# Recognizing a helical antitoxin surface: a nanobody case study

The surface covered here lies in the C-terminal half of a ParD family antitoxin from *Motilimonas*, part of a type II toxin-antitoxin system. It is mostly helical, with one loop crossing it. Apolar side chains form its middle, and acidic ones are scattered around them. The binder is a nanobody, a single antibody domain that makes contact mainly through three loops, CDR1 to CDR3.

All structures and outcomes below were computed with a structure prediction model; no experiment has tested them.

Target sequence: MTEKISLMLDTHFNSFVARQVATGRYASEKDVILAGLKALEHAEAKANALRFMMNNGCENALIEYSFEQLIAEFDDFAA

Starting nanobody: QVQLVESGGGLVQAGGSLRLSCAASGSNSNIILTGWYRQAPGKQRDFLAVIIGRSITSYADSVKGRFTISRDNAKNTAYLQMNSLKVEDTAVYYCAALSYHNSYTDYWGQGTQVTVSS

The predicted pose of the binder on its target:
Amino acid sequence: MTEKISLMLDTHFNSFVARQVATGRYASEKDVILAGLKALEHAEAKANALRFMMNNGCENALIEYSFEQLIAEFDDFAA
Amino acid sequence: QVQLVESGGGLVQAGGSLRLSCAASGSNSNIILTGWYRQAPGKQRDFLAVIIGRSITSYADSVKGRFTISRDNAKNTAYLQMNSLKVEDTAVYYCAALSYHNSYTDYWGQGTQVTVSS
Repeated sequence: MTEKISLMLDTHFNSFVARQVATGRYASEKDVILAGLKALEHAEAKANALRFMMNNGCENALIEYSFEQLIAEFDDFAA
Repeated sequence: QVQLVESGGGLVQAGGSLRLSCAASGSNSNIILTGWYRQAPGKQRDFLAVIIGRSITSYADSVKGRFTISRDNAKNTAYLQMNSLKVEDTAVYYCAALSYHNSYTDYWGQGTQVTVSS
């Protein structure tokens, strides 16, 4: 189910979004914003995974794998 | 709300094998990681294995080489394959998961008994 959300962006974020579209990496300003939300989801998943591991005895996985390997699993998993 | 449903426990002779299952039911929530733990009477709960995402795994030294954790994302189910079982593996086995369902929440199963006889 799709819901509409309307946003008022300040000059700083409007300029940032416009610059991202100008790189050709994103087709629209909407795509830039959605990419930012996806990045936030990945950061929250990572933070919560670290909390779980520290609290539940599996912190040795942090030693066995590089930080980049762990992050790649979250990015590859695609929520 | 996510519920973790454990199965596959029971009585087995030493040297035998069991496969435990941990199915996440009641939701299509994203399971970020799943871990297996055990607790024998009078002892602390011990970490056994964790799977993070699709392929990152880590094991406690006491089970490394004998136990294998895996995940079937299509069934939203994690497994613990336990080979070469010993009497000292007798315990209640629990799965735990970090899930996203409205929020990031830890879930724990109710436990399944594994008894290894000599």

Residues are numbered sequentially along each chain, not by an antibody scheme.

In the starting model, the nanobody's L33 (CDR1) and L98 (CDR3) lay against the target's A49 and F52. I52 and I56 (CDR2) covered M53, Y65, L70 and F74. Polar contacts surrounded this core: R54 paired with D76, S58 bonded to E64, and D106 formed a salt bridge with R51.

Each variant was compared with the parent, the best design so far. It replaced the parent only if it was predicted to bind better.

## 1. L33D, S58R and D106N

These mutations touched CDR1, CDR2 and CDR3 in turn. The variant's affinity for the target was estimated to be lower than the parent's. L33 had rested on the target's A49, F52 and M53, S58 had bonded to E64, and D106 had paired with R51. The new side chains could not be placed with confidence. A likely reason is L33D, which puts a charge where the target offers an apolar surface.

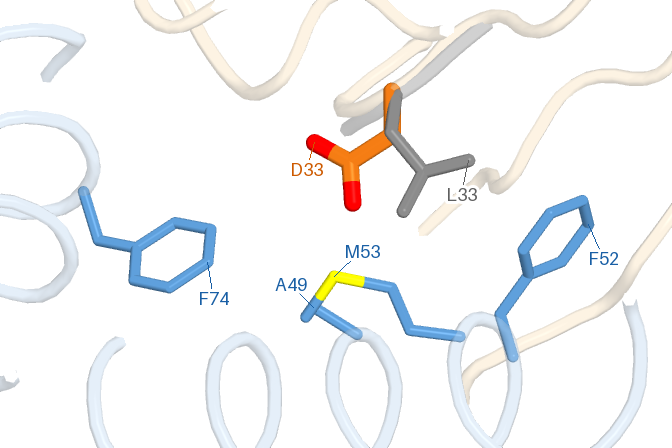
L33D laid onto the parent's pose, with the old side chain in gray, the new one in orange and the target's A49, F52, M53 and F74 in blue. Each close-up shows one of several predicted models, with close polar atoms joined by dashes; the description keeps to bonds found in a majority of the models.

## 2. L33M, S55Q and S58N

One CDR1 leucine and two CDR2 serines were replaced. In predicted binding, variant against parent was a tie. M33 kept all of L33's contacts with A49, F52 and M53, as might be expected of another flexible, apolar side chain. Q55 lost the bonds S55 had made to E73, and N58 lost S58's bond to E64. Nearby, I52, I56 and T57 each gave up a contact. Why these losses cost so little is not clear from the model.

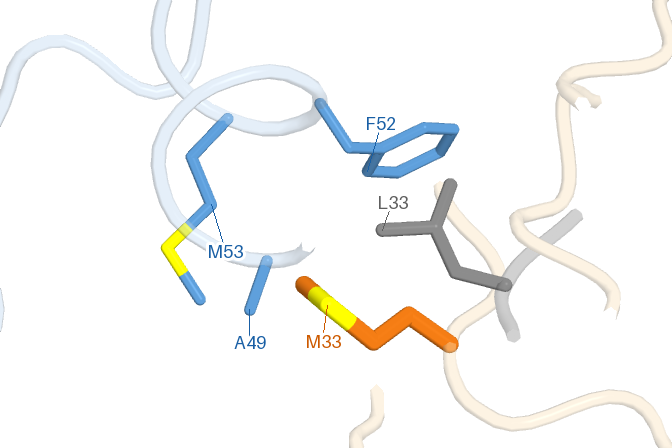
L33M beside the target's A49, F52 and M53.

## 3. N30T, L33R and Y104G

The nanobody was altered twice in CDR1 and once in CDR3. Its predicted grip on the target was greatly loosened. N30 had made no lasting contact, while Y104 had lain against E44, A45 and N48 and bonded to the backbone of A45. None of the replacements could be positioned reliably. The arginine at 33 probably hurt, since it sets a long, charged chain against A49, F52 and M53, but the three effects cannot be separated.

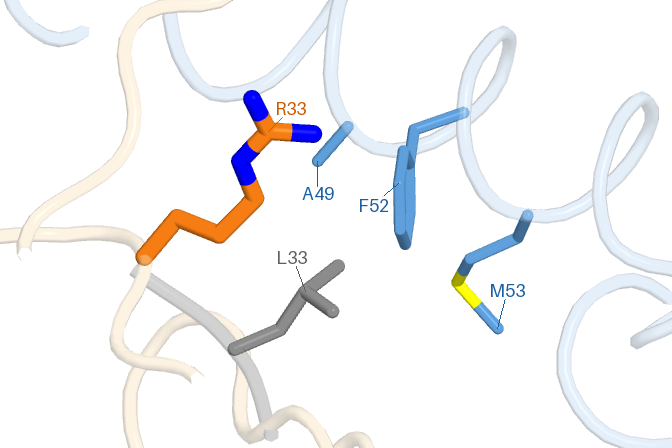
L33R at the target's A49, F52 and M53.

## 4. I32V, S58N and D106N

I32 sits in CDR1, S58 in CDR2 and D106 in CDR3. The variant's affinity was estimated to be lower than the parent's. I32 had touched F74, S58 had reached A61 and E64, and D106 had held R51 and rested on F52. The variant's own contacts were too uncertain to read. Asparagine is uncharged and cannot keep the salt bridge to R51, which may be part of the cost.

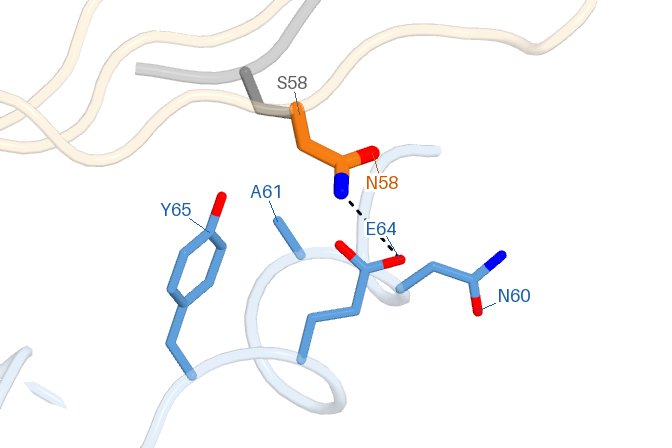
S58N near the target's N60, A61, E64 and Y65.

## 5. I52T, T57D and D106G

Two mutations fell in CDR2 and one in CDR3. In predicted binding, the advantage went to the parent. I52 had covered M53 and F74, T57 had bonded to Y65 through its backbone, and D106 had paired with R51. The model gave no dependable placement for the new residues. Threonine is smaller and more polar than isoleucine, so I52T probably suited the apolar M53 and F74 less well.

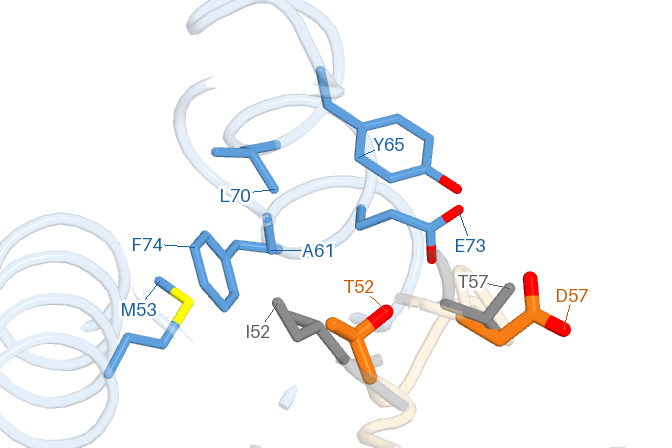
I52T and T57D laid onto the parent's pose, with the target's M53, A61, Y65, L70, E73 and F74.

## 6. V50L, L98S and D106N

One CDR2 residue and two CDR3 residues changed. The nanobody's predicted grip was kept about as it was. L50 still met C58 and added M53. S98 gave up L98's packing against N48, A49 and F52 for a hydrogen bond to N48. N106 lost the salt bridge to R51 but stayed on F52 and bonded to N48. Y104 let go of A45 and N48, while Y37, S58 and Y59 gained contacts. Gains and losses seem to have roughly cancelled.

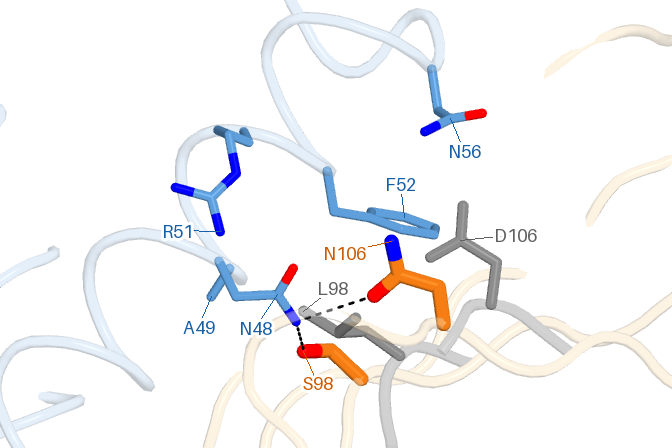
L98S and D106N beside the target's N48, A49, R51, F52 and N56.

## 7. I32N, G53D and D106N

The mutations lay in CDR1, CDR2 and CDR3. The variant's affinity was estimated to be lower than the parent's. I32 had rested on F74, G53 had only brushed E73 and F77, and D106 had paired with R51. No trustworthy contacts could be read for the replacements. D53 would bring a negative charge close to the target's acidic E73, a plausible source of repulsion.

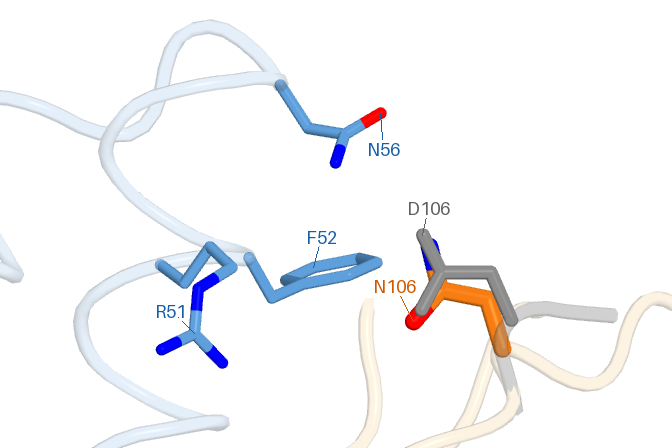
D106N near the target's R51, F52 and N56.

## 8. I32V, V50M and S55T

One CDR1 and two CDR2 residues were exchanged for fairly similar ones. Between variant and parent, the predicted advantage in binding was the parent's. I32 had met F74, V50 had met C58, and S55 had bonded to E73 through both its side chain and its backbone. The variant's interface was too poorly defined to show which contacts survived, so the cause stays open.

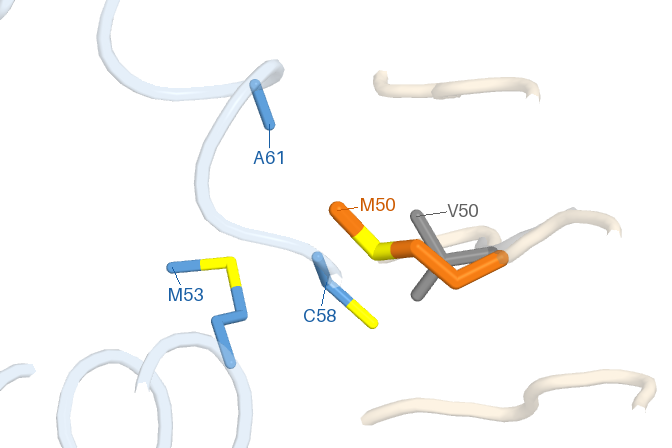
V50M near the target's M53, C58 and A61.

## 9. L33T, I52T and G53W

CDR1 changed at one position and CDR2 at two neighboring ones. The nanobody's predicted grip on the target was loosened. L33 and I52 had together covered A49, F52, M53 and F74, while G53 had made only slight contact with E73 and F77. The new side chains had no reliable positions. Two apolar residues had become smaller, polar threonines, which probably weakened the hydrophobic core, and the bulky tryptophan may have added strain.

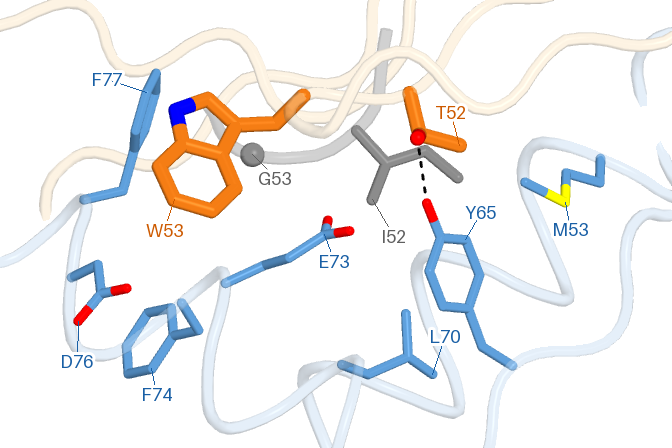
I52T and G53W with the target's M53, Y65, L70, E73, F74, D76 and F77.

## 10. I32L, R54Y and Y100F

These mutations fell in CDR1, CDR2 and CDR3. The variant's affinity was estimated to be far higher than the parent's, and all three were carried forward. L32 kept F74 and added A45 and F77. Y54 gave up R54's salt bridge to D76, kept the backbone bond to E73 and settled on F77. Position 100 had made no lasting contact; F100 now covered E41, H42, A45, F77 and A78. H101 and S103 also gained contacts, while L33 and Y104 lost some. The larger apolar and aromatic contact around A45 and F77 probably helped, though the three mutations were not tested apart.

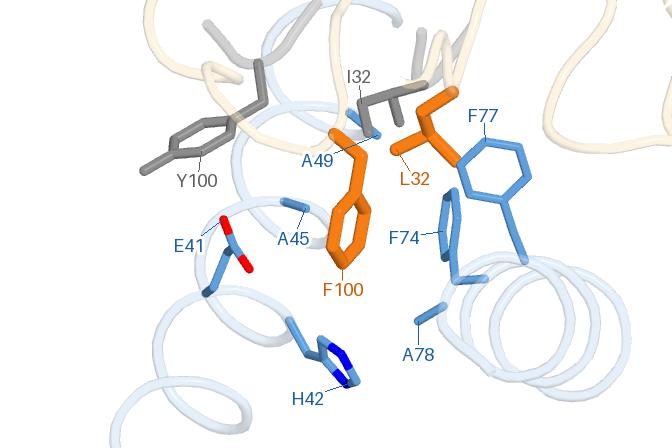
I32L and Y100F among the target's E41, H42, A45, A49, F74, F77 and A78.

## 11. S29V, F100Y and D106E

S29 is in CDR1; the other two residues are in CDR3. In predicted binding, the parent had a large advantage. S29 had touched nothing lasting, F100 had covered E41, H42, A45, F77 and A78, and D106 had paired with R51. None of the new side chains could be placed with confidence. Glutamate keeps the charge of aspartate but is longer, so poor fit at 106 is one possibility, not an established cause.

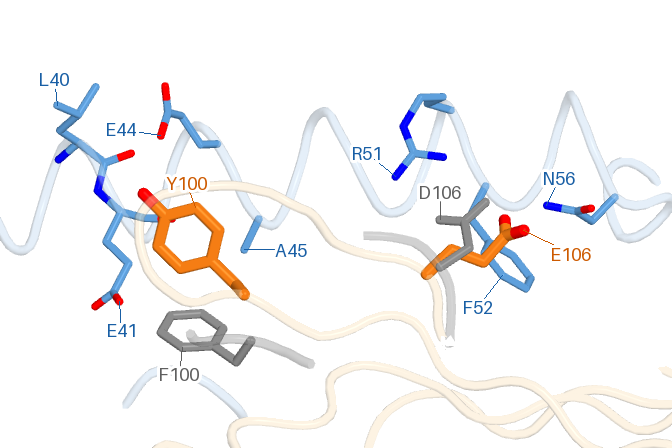
F100Y and D106E laid onto the parent's pose, with the target's L40, E41, E44, A45, R51, F52 and N56.

## 12. S29V, F100Y and Y104D

The first two mutations returned, now joined by Y104D in CDR3. The nanobody's predicted grip on the target was tightened, and this variant became the parent. Y100, the residue of the starting design, kept every contact of F100 and added a hydrogen bond to H42. V29 made no lasting contact. D104 lost Y104's bond to E44 and only skimmed N48 and R51. The added bond at 100 may explain part of the gain; the contribution of D104 is not visible in its contacts.

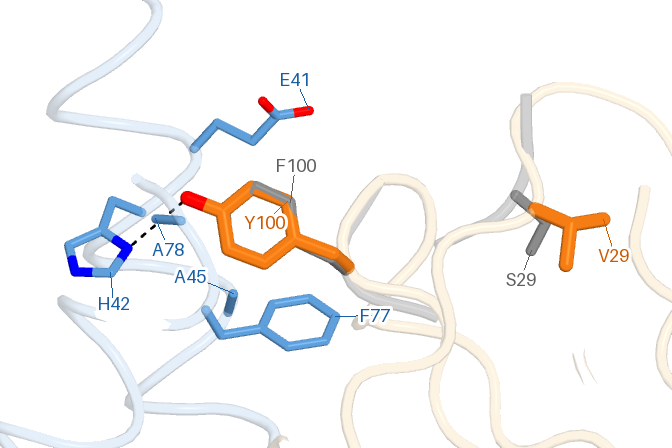
F100Y and S29V near the target's E41, H42, A45, F77 and A78.

## 13. L33Y, Y54F and S58G

One CDR1 and two CDR2 residues changed. The variant's affinity was estimated to be far lower than the parent's. Y33 kept F52 and added M53 and C58, and F54 held the same contacts as Y54. G58 lost the bond to E64 and barely reached A61 and L62. L32 also lost A45. The contacts do not account for so large a drop, and a wider aromatic footprint at 33 brought no predicted benefit here.

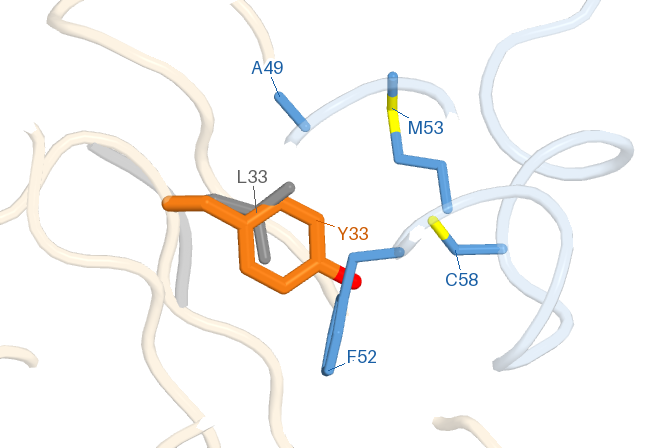
L33Y beside the target's A49, F52, M53 and C58.

## 14. I52V, I56S and S103K

Two CDR2 isoleucines and a CDR3 serine were replaced. In predicted binding, the parent was far ahead. V52 moved from M53 and F74 to Y65. S56 kept Y65 but lost L70 and E73. K103 hardly met E44 and N48, where S103 had bonded to N48 and, through its backbone, to R51. D104 gained a salt bridge with R51. Trimming apolar bulk in CDR2 probably weakened the interface, but S103K may share the blame.

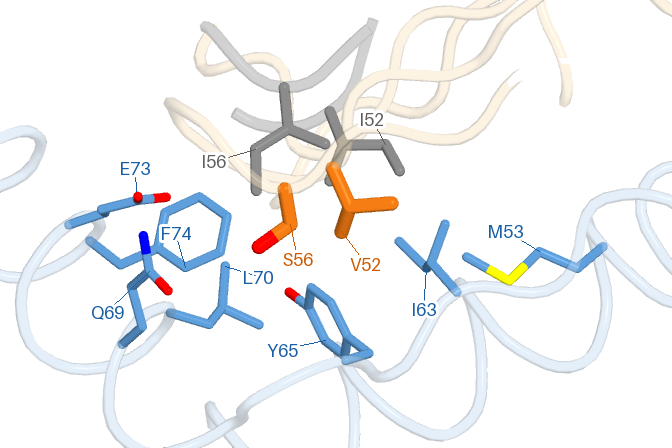
I52V and I56S with the target's M53, I63, Y65, Q69, L70, E73 and F74.

## 15. V50I, I56Y and S103D

Again two CDR2 residues and S103 changed. The nanobody's predicted grip was greatly loosened. I50 kept C58 and added F52. Y56 held all of I56's contacts, added A61 and Q69, and bonded to the backbone of A61. D103, however, lost every lasting contact S103 had made with A45, N48 and R51. That loss is the most visible candidate for the drop, although the mutations were not separated.

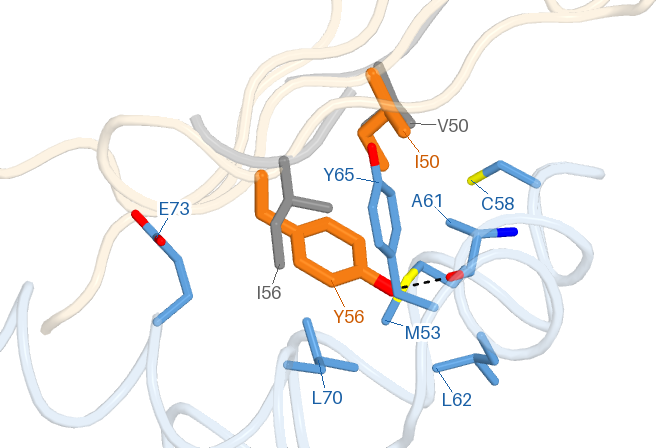
I56Y and V50I with the target's M53, C58, A61, L62, Y65, L70 and E73.

## 16. I52M, Y100T and D106M

One CDR2 and two CDR3 residues were replaced. The variant's affinity was estimated to be lower than the parent's. M52 kept M53 but exchanged F74 for L70. T100 retained only A45 from Y100's broad contact and lost the bond to H42. M106 stayed on F52 without the salt bridge to R51. Threonine is much smaller than tyrosine and not aromatic, which probably accounts for some of the loss.

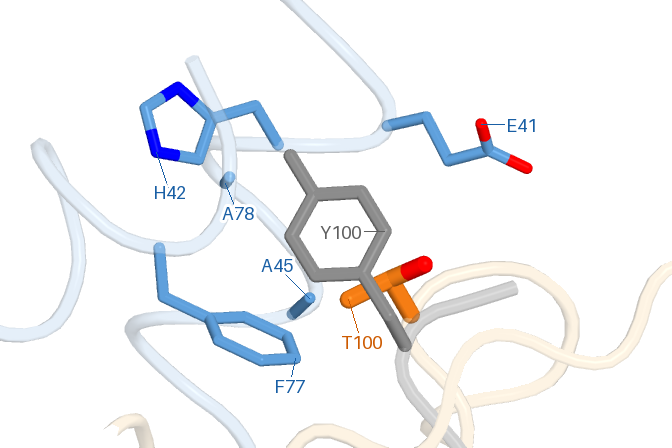
Y100T near the target's E41, H42, A45, F77 and A78.

## 17. V50I, S58K and D104E

Two CDR2 residues and one in CDR3 changed. In predicted binding, the advantage lay with the parent. I50 added F52 to its contact with C58. K58 stayed on A61, reached N60 and formed a salt bridge with E64. E104, like D104, made only slight contact with N48 and R51. Nothing in these contacts explains the weaker prediction; a new salt bridge was evidently no guarantee of a better design.

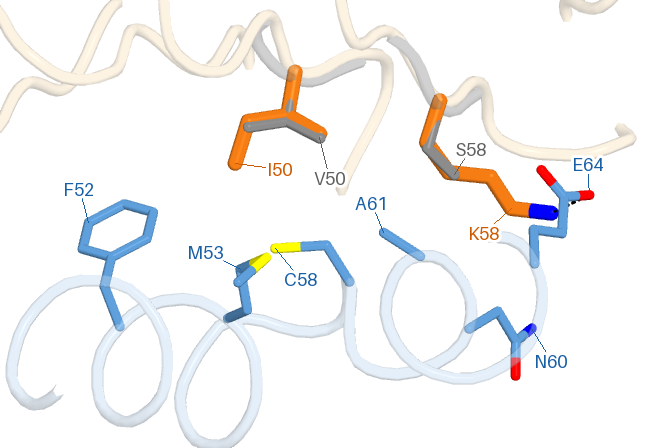
S58K and V50I with the target's F52, M53, C58, N60, A61 and E64.

## The final design

The variant with S29V, F100Y and Y104D remained the best. Relative to the start it carries S29V, I32L, R54Y and Y104D, with position 100 back to tyrosine. It is predicted to bind far better than the starting design, though its modelled interface is only moderately certain.

Final nanobody: QVQLVESGGGLVQAGGSLRLSCAASGSNVNILLTGWYRQAPGKQRDFLAVIIGYSITSYADSVKGRFTISRDNAKNTAYLQMNSLKVEDTAVYYCAALSYHNSDTDYWGQGTQVTVSS

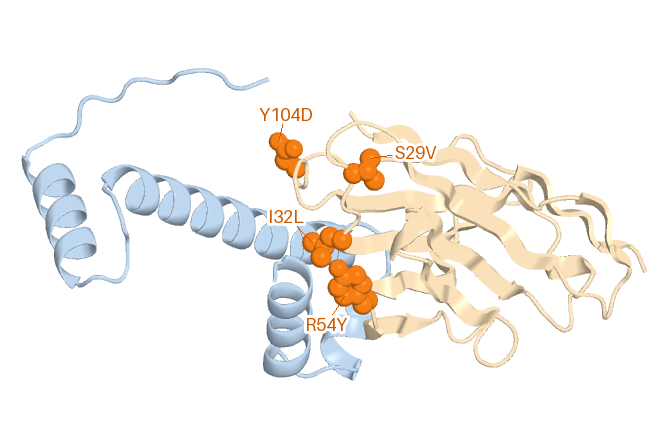
The whole final complex, with the target in pale blue, the nanobody in pale orange and the side chains that differ from the start as orange spheres.

## What this target wants from a binder

The predictions favor an apolar center with well-placed polar contacts around it. At 33, leucine or methionine suits the target's F52 and its neighbors; variants with aspartate, arginine, threonine or tyrosine there all fell behind. Isoleucine is favored at 52 and 56, facing M53, F74, Y65 and L70, since every variant that changed either one was predicted to be weaker.

Around A45, F74 and F77, the predictions favor leucine at 32 and aromatic residues at 54 and 100. Tyrosine at 100 can also bond to H42, while threonine gives up most of that contact.

Among the polar positions, S103 is best kept for N48 and R51, and D106 for its salt bridge with R51. Asparagine at 106 held level once, in company with other changes, but no substitution there was predicted to help. S58 suits E64: asparagine also drew level once, while arginine, lysine and glycine appeared only in weaker variants. Aspartate at 104 belongs to the best design, for reasons the contacts leave unclear.

The predictions advise against charge or lost bulk in the apolar center, and against aspartate or tryptophan at G53. They also warn against counting contacts, as several variants gained some and were still predicted to bind less well. Because mutations always came in threes, each of these preferences is a lead to test alone, not a settled rule.